Shaping a nanobody against an HPt domain

A site that mixes oily side chains with charged ones poses a chemical problem: a binder must cover the nonpolar surface without stripping water from polar groups and leaving them unpaired. The helical face of this HPt domain-containing protein from Oxalobacteraceae is such a site, with leucine, methionine and tyrosine lying among lysine, arginine and glycine.

Target sequence: MSDTPRSHTDDDVFSVTTLLKYMGNDDKALAIVSKIVRDACAPGREPLDLARSALAEGRLPEAGKIFHGLRGSIGNLGAKRLVTAALALEQAILARDAAAIPALLTAVETEYDAVLTAAAGWLDAHPLPAPPA

Starting nanobody: EVQLVESGGGLVQPGGSLRLSCAASGFSFGVIFTAWYRQAPGKGRELVAGIVRNGLTLYADSVKGRFTISRDNAKNTLYLQMNSLRPEDTAVYYCAALTGGPVNYLPEEHWGQGTLVTVSS

Predicted structure:
């Protein structure tokens, strides 16, 4: 039997379905969730650039705080894959596992970029509607 | 763990006022949204009013202008001031919070047990 590979689920990369449902799943909810998404993604790659600098200079506690902050700010957007990757990197930093850090950093950067892309796509697909007549 | 306890419900005449309170504890993670929901007999639960961490507020159209949500951060308490009450506002009112999970930071729902508001002559 020929199987189509399981489709890549956007729910593990980015999902605001819970936020929308909880807030009433209407135009008011959409406006608020859109602002939450824009505000969370507004820094772009700046946190990654700062964290890479900190790691390159051996400032491990500083880098760890940045990735912890990313889990807090982006996890609310249902970014399960990013949160998993960031937690693994934070654990390696805490353990001072220098050999593991480069590959784990690459994984975090890949998932963070995937979130930014999915969030931009979501915003484009869900423009704020005009008020009813 | 988050715990939410409502109070302030009761019997009131049409046109009257009540103030609901929700004492919150156990917020060890960022709160995303706090809100009051209500469920009338035989109906589904509906959002009444909510407040986002950044201060933005939501109101159901049926209560806008009559109800006011507010939060006292020092007391960790959410309030719903209900004015100009109508018989159709009769419901069990629930306090709710949406927070980040302790490990994964993904959104988690938390609910109180509810407080009854009856608007009747």
């Amino acid at each position: 039997m020929s199987d189509t590979p399981r489709s890549h689920t956007d729910d593990d990369v980015f999902s605001v379905t819970t936020l929308l449902k909880y807030m009433g799943n209407d135009d008011k909810a959409l406006a608020i969730v859109s602002k939450i998404v824009r505000d969370a993604c507004a820094p772009g790659r700046e946190p990654l650039d700062l964290a890479r600098s900190a790691l390159a200079e051996g400032r491990l506690p500083e880098a760890g705080k940045i990735f912890h902050g990313l889990r807090g700010s982006i996890g609310n957007l249902g970014a399960k894959r990013l949160v998993t990757a960031a937690l693994a990197l934070e654990q390696a930093i805490l353990a001072r596992d220098a050999a593991a850090i480069p590959a784990l950093l690459t994984a975090v950067e890949t998932e963070y970029d995937a979130v930014l892309t999915a969030a931009a796509g979501w915003l484009d697909a869900h423009p704020l509607p005009a008020p009813p007549a | 763990e988050v715990q939410l306890v409502e109070s302030g419900g009761g019997l009131v005449q049409p046109g009257g006022s009540l103030r609901l309170s929700c004492a919150a504890s156990g917020f060890s993670f960022g709160v995303i949204f706090t809100a009051w929901y209500r469920q009338a007999p035989g109906k589904g639960r509906e959002l009444v009013a909510g407040i986002v961490r950044n201060g933005l507020t939501l109101y159901a159209d049926s209560v806008k202008g009559r109800f006011t949500i507010s939060r006292d951060n020092a007391k960790n308490t959410l309030y719903l001031q209900m004015n100009s009450l109508r018989p159709e506002d009769t419901a069990v009112y629930y306090c709710a919070a949406l927070t980040g999970g302790p490990v994964n930071y993904l959104p988690e729902e938390h609910w109180g047990q509810g407080t009854l508001v009856t608007v009747s002559s």

Every structure and binding verdict here comes from computation rather than measurement. Numbering is sequential along each chain, not by an antibody scheme. Each variant makes its swaps in the incumbent, the best binder so far.

So, Pro107Leu versus the starting design: the variant is predicted to bind tighter. Proline in the binder's CDR3 loop rests against target Thr18 and Asn76, and leucine keeps both while reaching target Leu19, plausibly burying more nonpolar surface. Target Tyr22 also trades a hydrogen bond with binder Ala97 for one with binder Glu109. This variant becomes the incumbent.

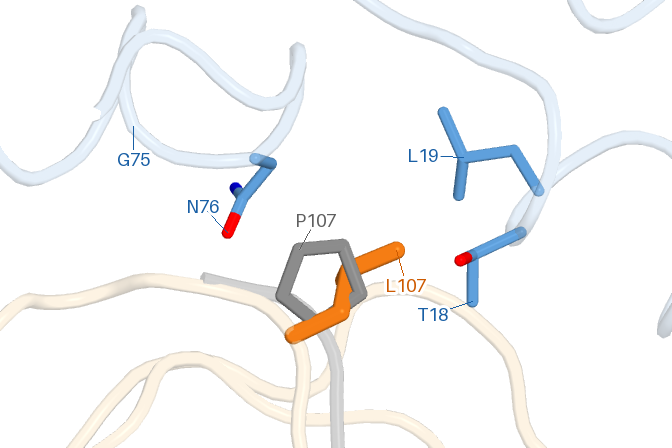
Pro107Leu beside target Thr18, Leu19, Gly75 and Asn76, with the old side chain gray, the new one orange and target residues blue. Each close-up shows one of several predicted models, with close polar atoms joined by dashes; only those that persist from model to model count as bonds in the text.

Leu56Ala + Leu107Asp, compared with the incumbent, produces looser predicted binding. In CDR2, Ala56 settles against target Ile32. Asp107 gives up leucine's contacts for a salt bridge to target Lys80, the pose shifts, and hydrogen bonds to target His68 and Arg71 disappear. The charge pair seems poor compensation, though either swap could be responsible.

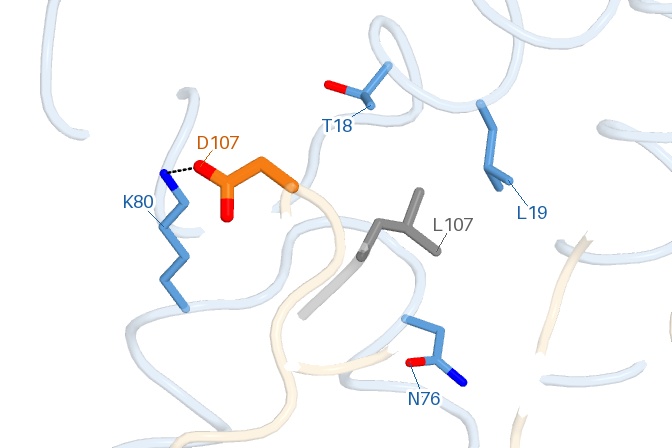
Leu107Asp with target Thr18, Leu19, Asn76 and Lys80.

With Asn54Gly + Leu98Asp in place, predicted binding falls sharply. Binder Asn54 only grazes target Lys35, whereas Leu98 in CDR3 lies against target Leu19 and Tyr22. The variant has no reliable pose to inspect, but pushing a carboxylate into that oily patch would probably be costly.

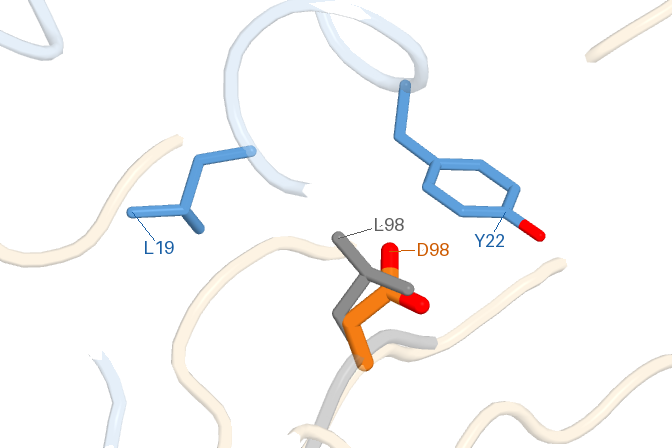
Leu98Asp near target Leu19 and Tyr22, with the variant laid onto the earlier design's pose.

The Asn54Gly variant shows essentially unchanged predicted binding. Its CDR2 loses a faint touch on target Lys35, while binder Val52 picks up target Met23. This points to Leu98Asp as the damaging half of the previous pair. The incumbent stays, as it does after any tie.

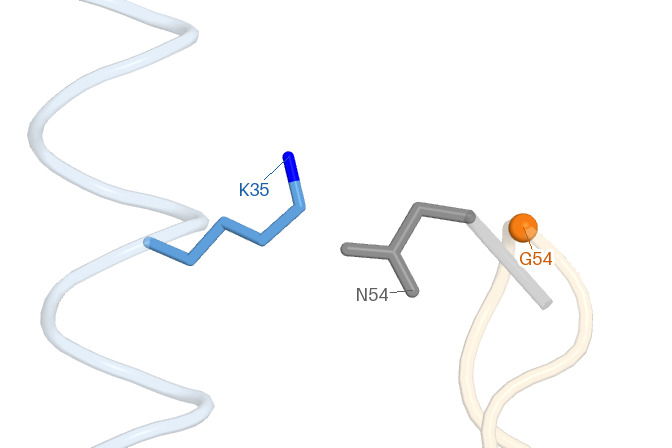
Asn54Gly near target Lys35.

I'd call Ile32Met neutral for predicted binding. The binder's isoleucine, in CDR1, contacts target Asn76, and the longer methionine also reaches target Leu19 and Ile36. The contacts do not explain why this extra reach brings no benefit.

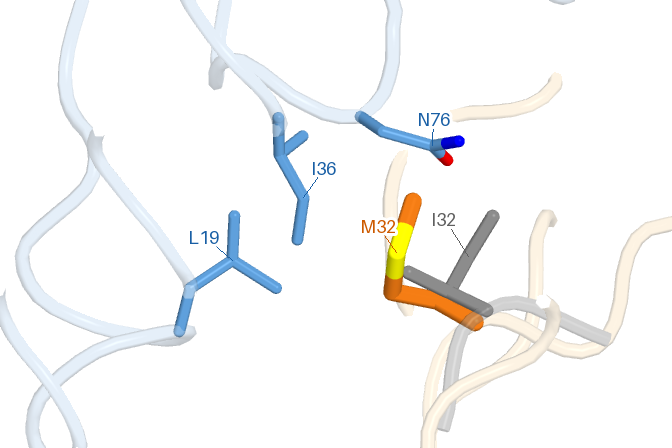
Ile32Met with target Leu19, Ile36 and Asn76.

So, Leu98Tyr + Leu106Asp versus the incumbent: the variant is expected to bind more weakly. Tyr98 keeps target Tyr22 but loses Leu19. Asp106, also in CDR3, replaces packing against target Gly75 and Lys80 with a salt bridge to that lysine, and hydrogen bonds to target His68 and Arg71 vanish. Again a new charge pair accompanies a loss, although neither swap is isolated.

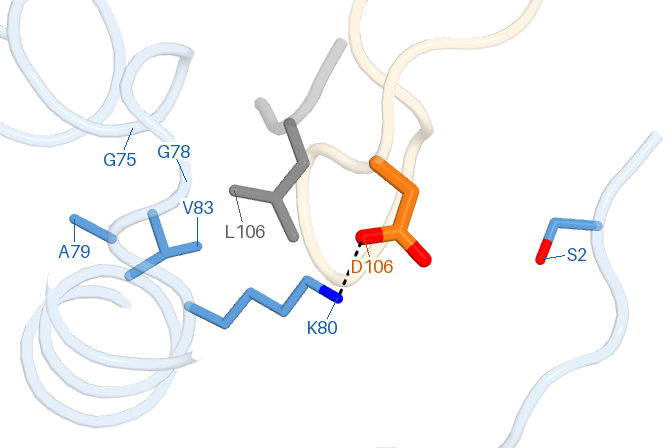
Leu106Asp with target Gly75, Gly78, Lys80 and Val83.

Thr99Val, compared with the incumbent, produces about equivalent predicted binding. Neither side chain at this CDR3 position makes a lasting target contact, so exchanging a hydroxyl for a methyl group presumably matters little.

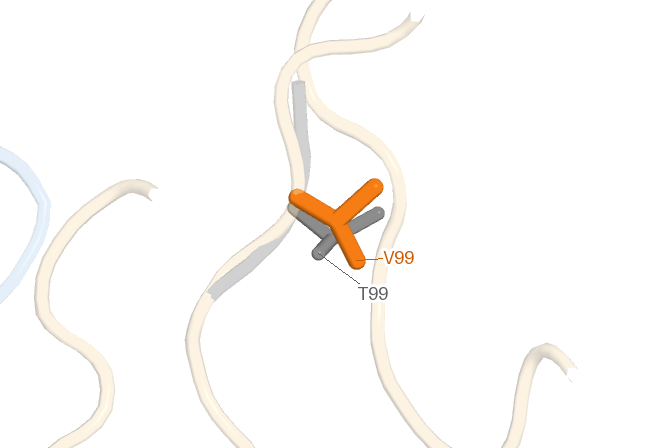
Thr99Val, with no target residue close enough to draw.

With Leu56Tyr + Tyr105Ile in place, modelled binding falls. Tyr56 sits more firmly against target Ile32 and Lys35 than leucine does. In CDR3, however, Tyr105 hydrogen-bonds to target His68 and covers His68, Arg71 and Gly72, while Ile105 meets only target Val83. Uncovering that patch may outweigh any gain in CDR2.

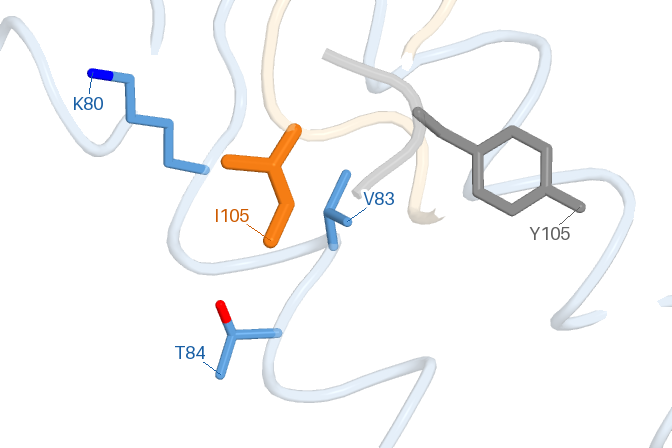
Tyr105Ile near target Lys80, Val83 and Thr84, with the old binder laid onto the new pose.

The Leu98Phe variant shows much the same predicted binding. Phenylalanine retains target Tyr22 but not Leu19, and binder Leu107 loses target Asn76. The position seems to tolerate another nonpolar shape without profiting from it.

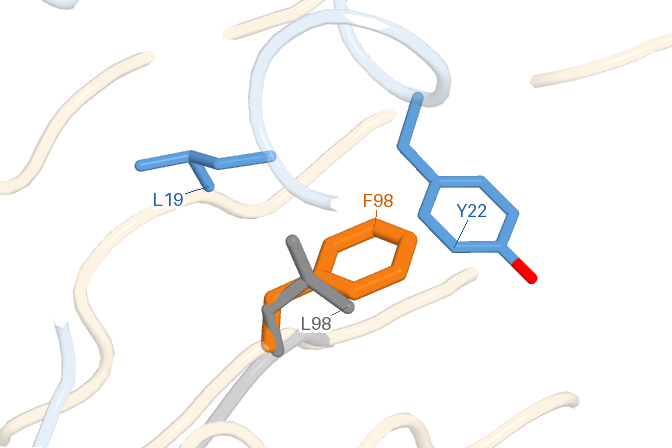
Leu98Phe with target Leu19 and Tyr22.

I'd call Ile32Val + Tyr105Gly a winner for predicted binding. Val32 keeps the contact with target Asn76. Gly105 surrenders tyrosine's interactions, but binder Phe29 in CDR1 now lies against target Arg71 and Gly72, and the backbone of binder Asn104 hydrogen-bonds to that arginine. Removing one ring may let another cover the patch, though the credit belongs to the pair. Both swaps enter the incumbent.

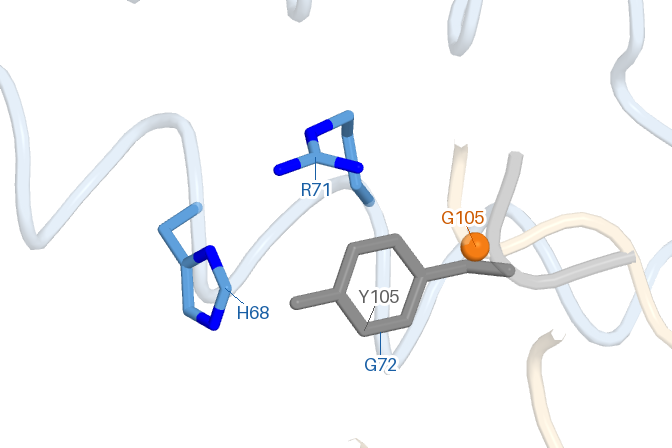
Tyr105Gly with target His68, Arg71 and Gly72.

So, Asn104Thr + Leu107Pro versus the new incumbent: predicted binding is weaker. Thr104, in CDR3, lacks the backbone hydrogen bond to target Arg71 here, and proline loses target Thr18 and Leu19. Binder framework residues Tyr37 and Trp111 also lose their packing against target Tyr22. Leucine's earlier advantage makes proline the likelier culprit.

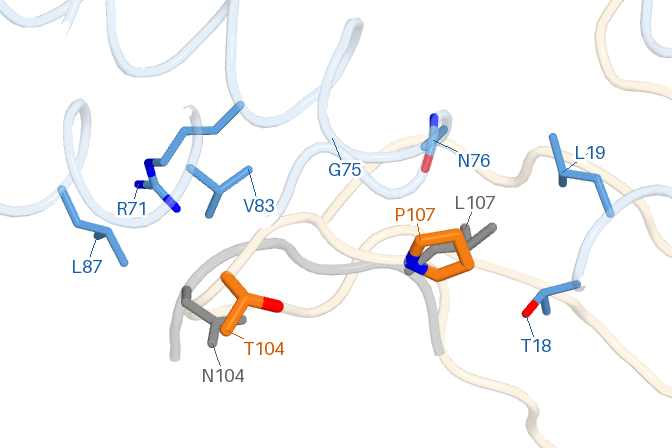
Asn104Thr + Leu107Pro with target Thr18, Leu19, Arg71, Asn76 and Val83.

Val32Gln + Glu109Trp, compared with the incumbent, produces far looser predicted binding. Glutamine puts a polar amide where valine meets target Asn76, and bulky tryptophan replaces a CDR3 glutamate that hydrogen-bonds to target Tyr22. Either could disrupt the fit, but the modelled complex is too uncertain to show how.

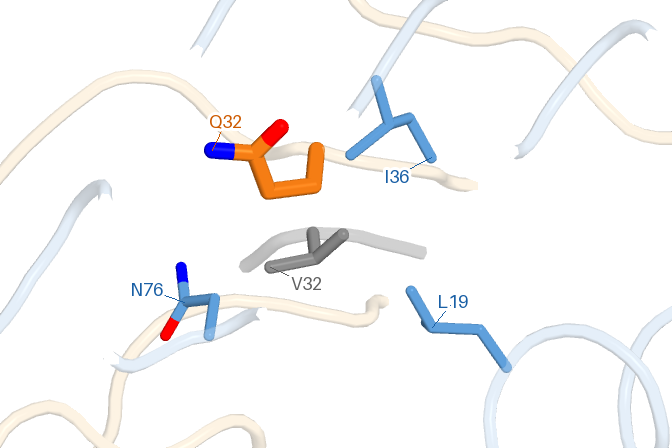
Val32Gln near target Leu19, Ile36 and Asn76.

With Gly105Phe + Leu107Phe in place, computed binding drops steeply. Phe107 retains leucine's partners, and Phe105 finds target Gly75 and Val83. Yet binder Phe29 loses target His68 and Arg71, and binder Tyr59 loses its backbone hydrogen bond to target Lys28. The added bulk may make local contacts while disturbing the wider fit.

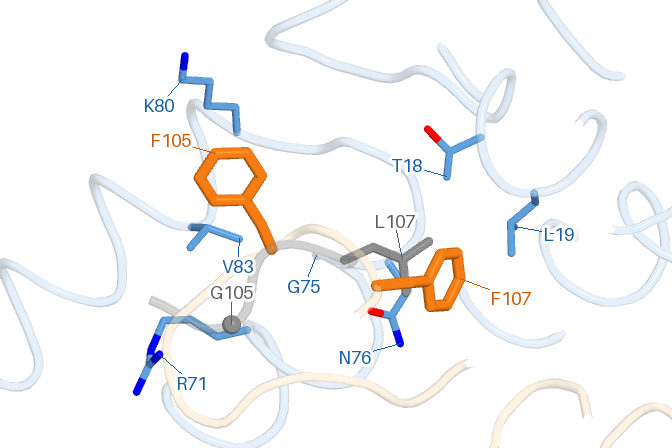
Gly105Phe + Leu107Phe with target Thr18, Leu19, Arg71, Gly75, Asn76 and Val83.

The Leu106Trp variant shows reduced predicted binding. Leucine touches both target Lys80 and Val83, whereas tryptophan keeps only the lysine. The binder's backbone hydrogen bonds from Tyr59 and Asn104 also go, suggesting that the large ring changes how the nanobody sits.

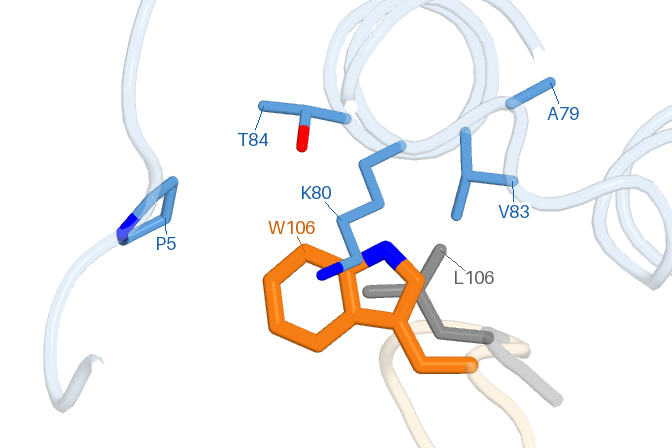
Leu106Trp with target Ala79, Lys80, Val83 and Thr84.

I'd call Gly105Ser a loser for predicted binding. Glycine merely brushes target Arg71, while serine presses against it and hydrogen-bonds to its backbone. In exchange, that arginine loses its packing with binder Phe29 and its hydrogen bond with binder Asn104. Even a small side chain here can apparently displace more useful interactions than it adds.

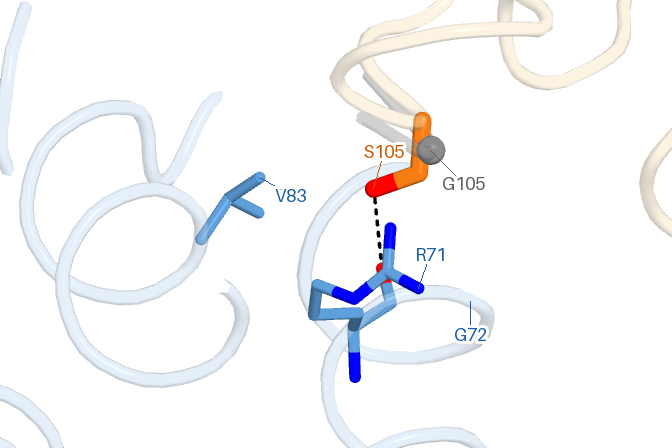
Gly105Ser with target Arg71, Gly72 and Val83.

So, Phe29Leu + Val103Gln versus the incumbent: the variant is predicted to bind more weakly. Gln103 in CDR3, like valine, only skims target Arg71 and Leu87. Leu29 abandons the ring's contacts with target His68, Arg71 and Gly72, and binder Tyr59 and Asn104 lose their backbone hydrogen bonds. The missing ring is the likelier cause, since a flat face suits the surface over a helical glycine.

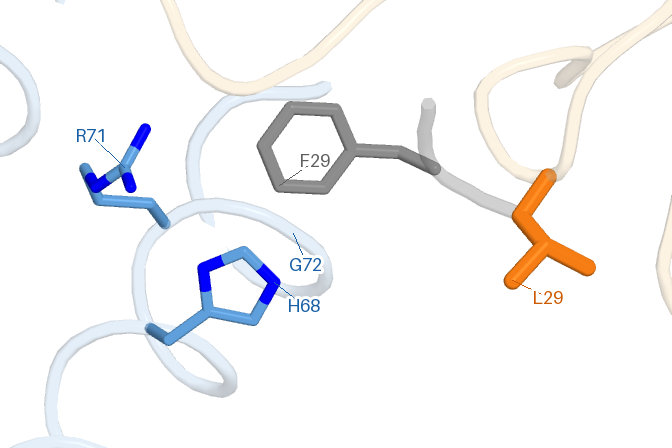
Phe29Leu with target His68, Arg71 and Gly72.

Leu58Asp + Val103Ile, compared with the incumbent, produces looser modelled binding. Ile103 gains a backbone hydrogen bond to target Arg71. Asp58, in CDR2, keeps leucine's contact with target Ile32 and forms a salt bridge to target Lys28, but also approaches target Asp26. Repulsion and the cost of dehydrating a charge may outweigh the gains.

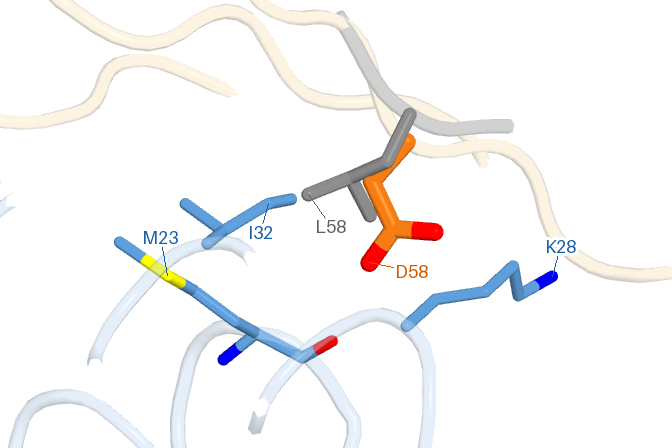
Leu58Asp with target Met23, Lys28 and Ile32.

With Leu56Asp + Asn104Thr in place, predicted binding rises. Asp56 leaves target Lys35 and scarcely meets target Ile32, while Thr104 preserves the backbone hydrogen bond to target Arg71. The gains lie elsewhere: binder Leu58 reaches target Lys28, binder Leu106 reaches target Gly78, and the backbones of binder Leu107 and target Gly75 hydrogen-bond. These may outweigh the polar links that binder Tyr59 and Asp61 lose to target Lys28. Neither swap can be credited alone, and both are kept.

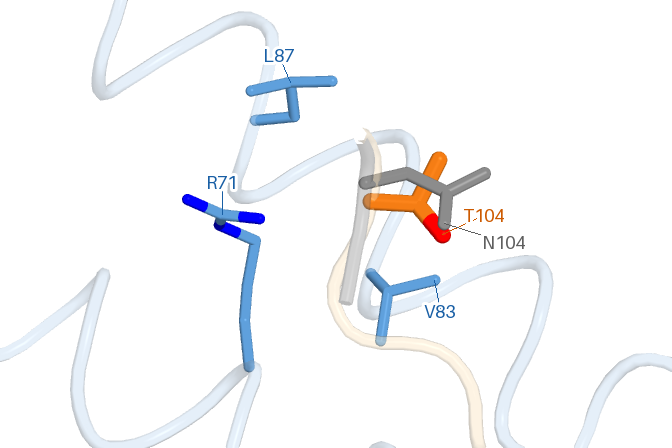
Asn104Thr with target Arg71, Val83 and Leu87.

The best design overall carries Ile32Val + Leu56Asp + Asn104Thr + Tyr105Gly + Pro107Leu. Its interface is confidently modelled, and it is predicted to bind far better than the starting nanobody.

Final sequence: EVQLVESGGGLVQPGGSLRLSCAASGFSFGVVFTAWYRQAPGKGRELVAGIVRNGDTLYADSVKGRFTISRDNAKNTLYLQMNSLRPEDTAVYYCAALTGGPVTGLLEEHWGQGTLVTVSS

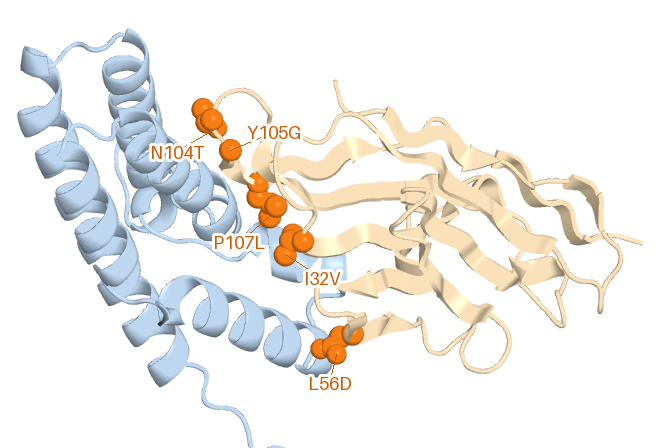
The whole final complex, with the target pale blue, the binder pale orange and side chains that differ from the start as orange spheres.

The predictions favor moderately sized nonpolar side chains around target Leu19, Tyr22 and Met23. Binder Leu107 has the most direct support, and binder position 98 accepts leucine or phenylalanine. The binder's Tyr37, Glu109 and Trp111 surround target Tyr22, while its Phe33, Leu47 and Leu58 cover target Met23, although none of these is varied alone. Binder position 32 appears to accept valine, isoleucine or methionine.

Around target His68, Arg71 and Gly72, the favored binder offers an aromatic ring at 29, glycine at 105 and backbone hydrogen bonds from 103 and 104, with Leu106 reaching toward target Lys80 and Val83. The predictions argue against added bulk at binder positions 105 to 107 and against aspartate at 98. Aspartate is accommodated at the lightly engaged position 56, but paired swaps suggest avoiding it at 58, 106 and 107, where designs that keep leucine fare better than those that gain a salt bridge.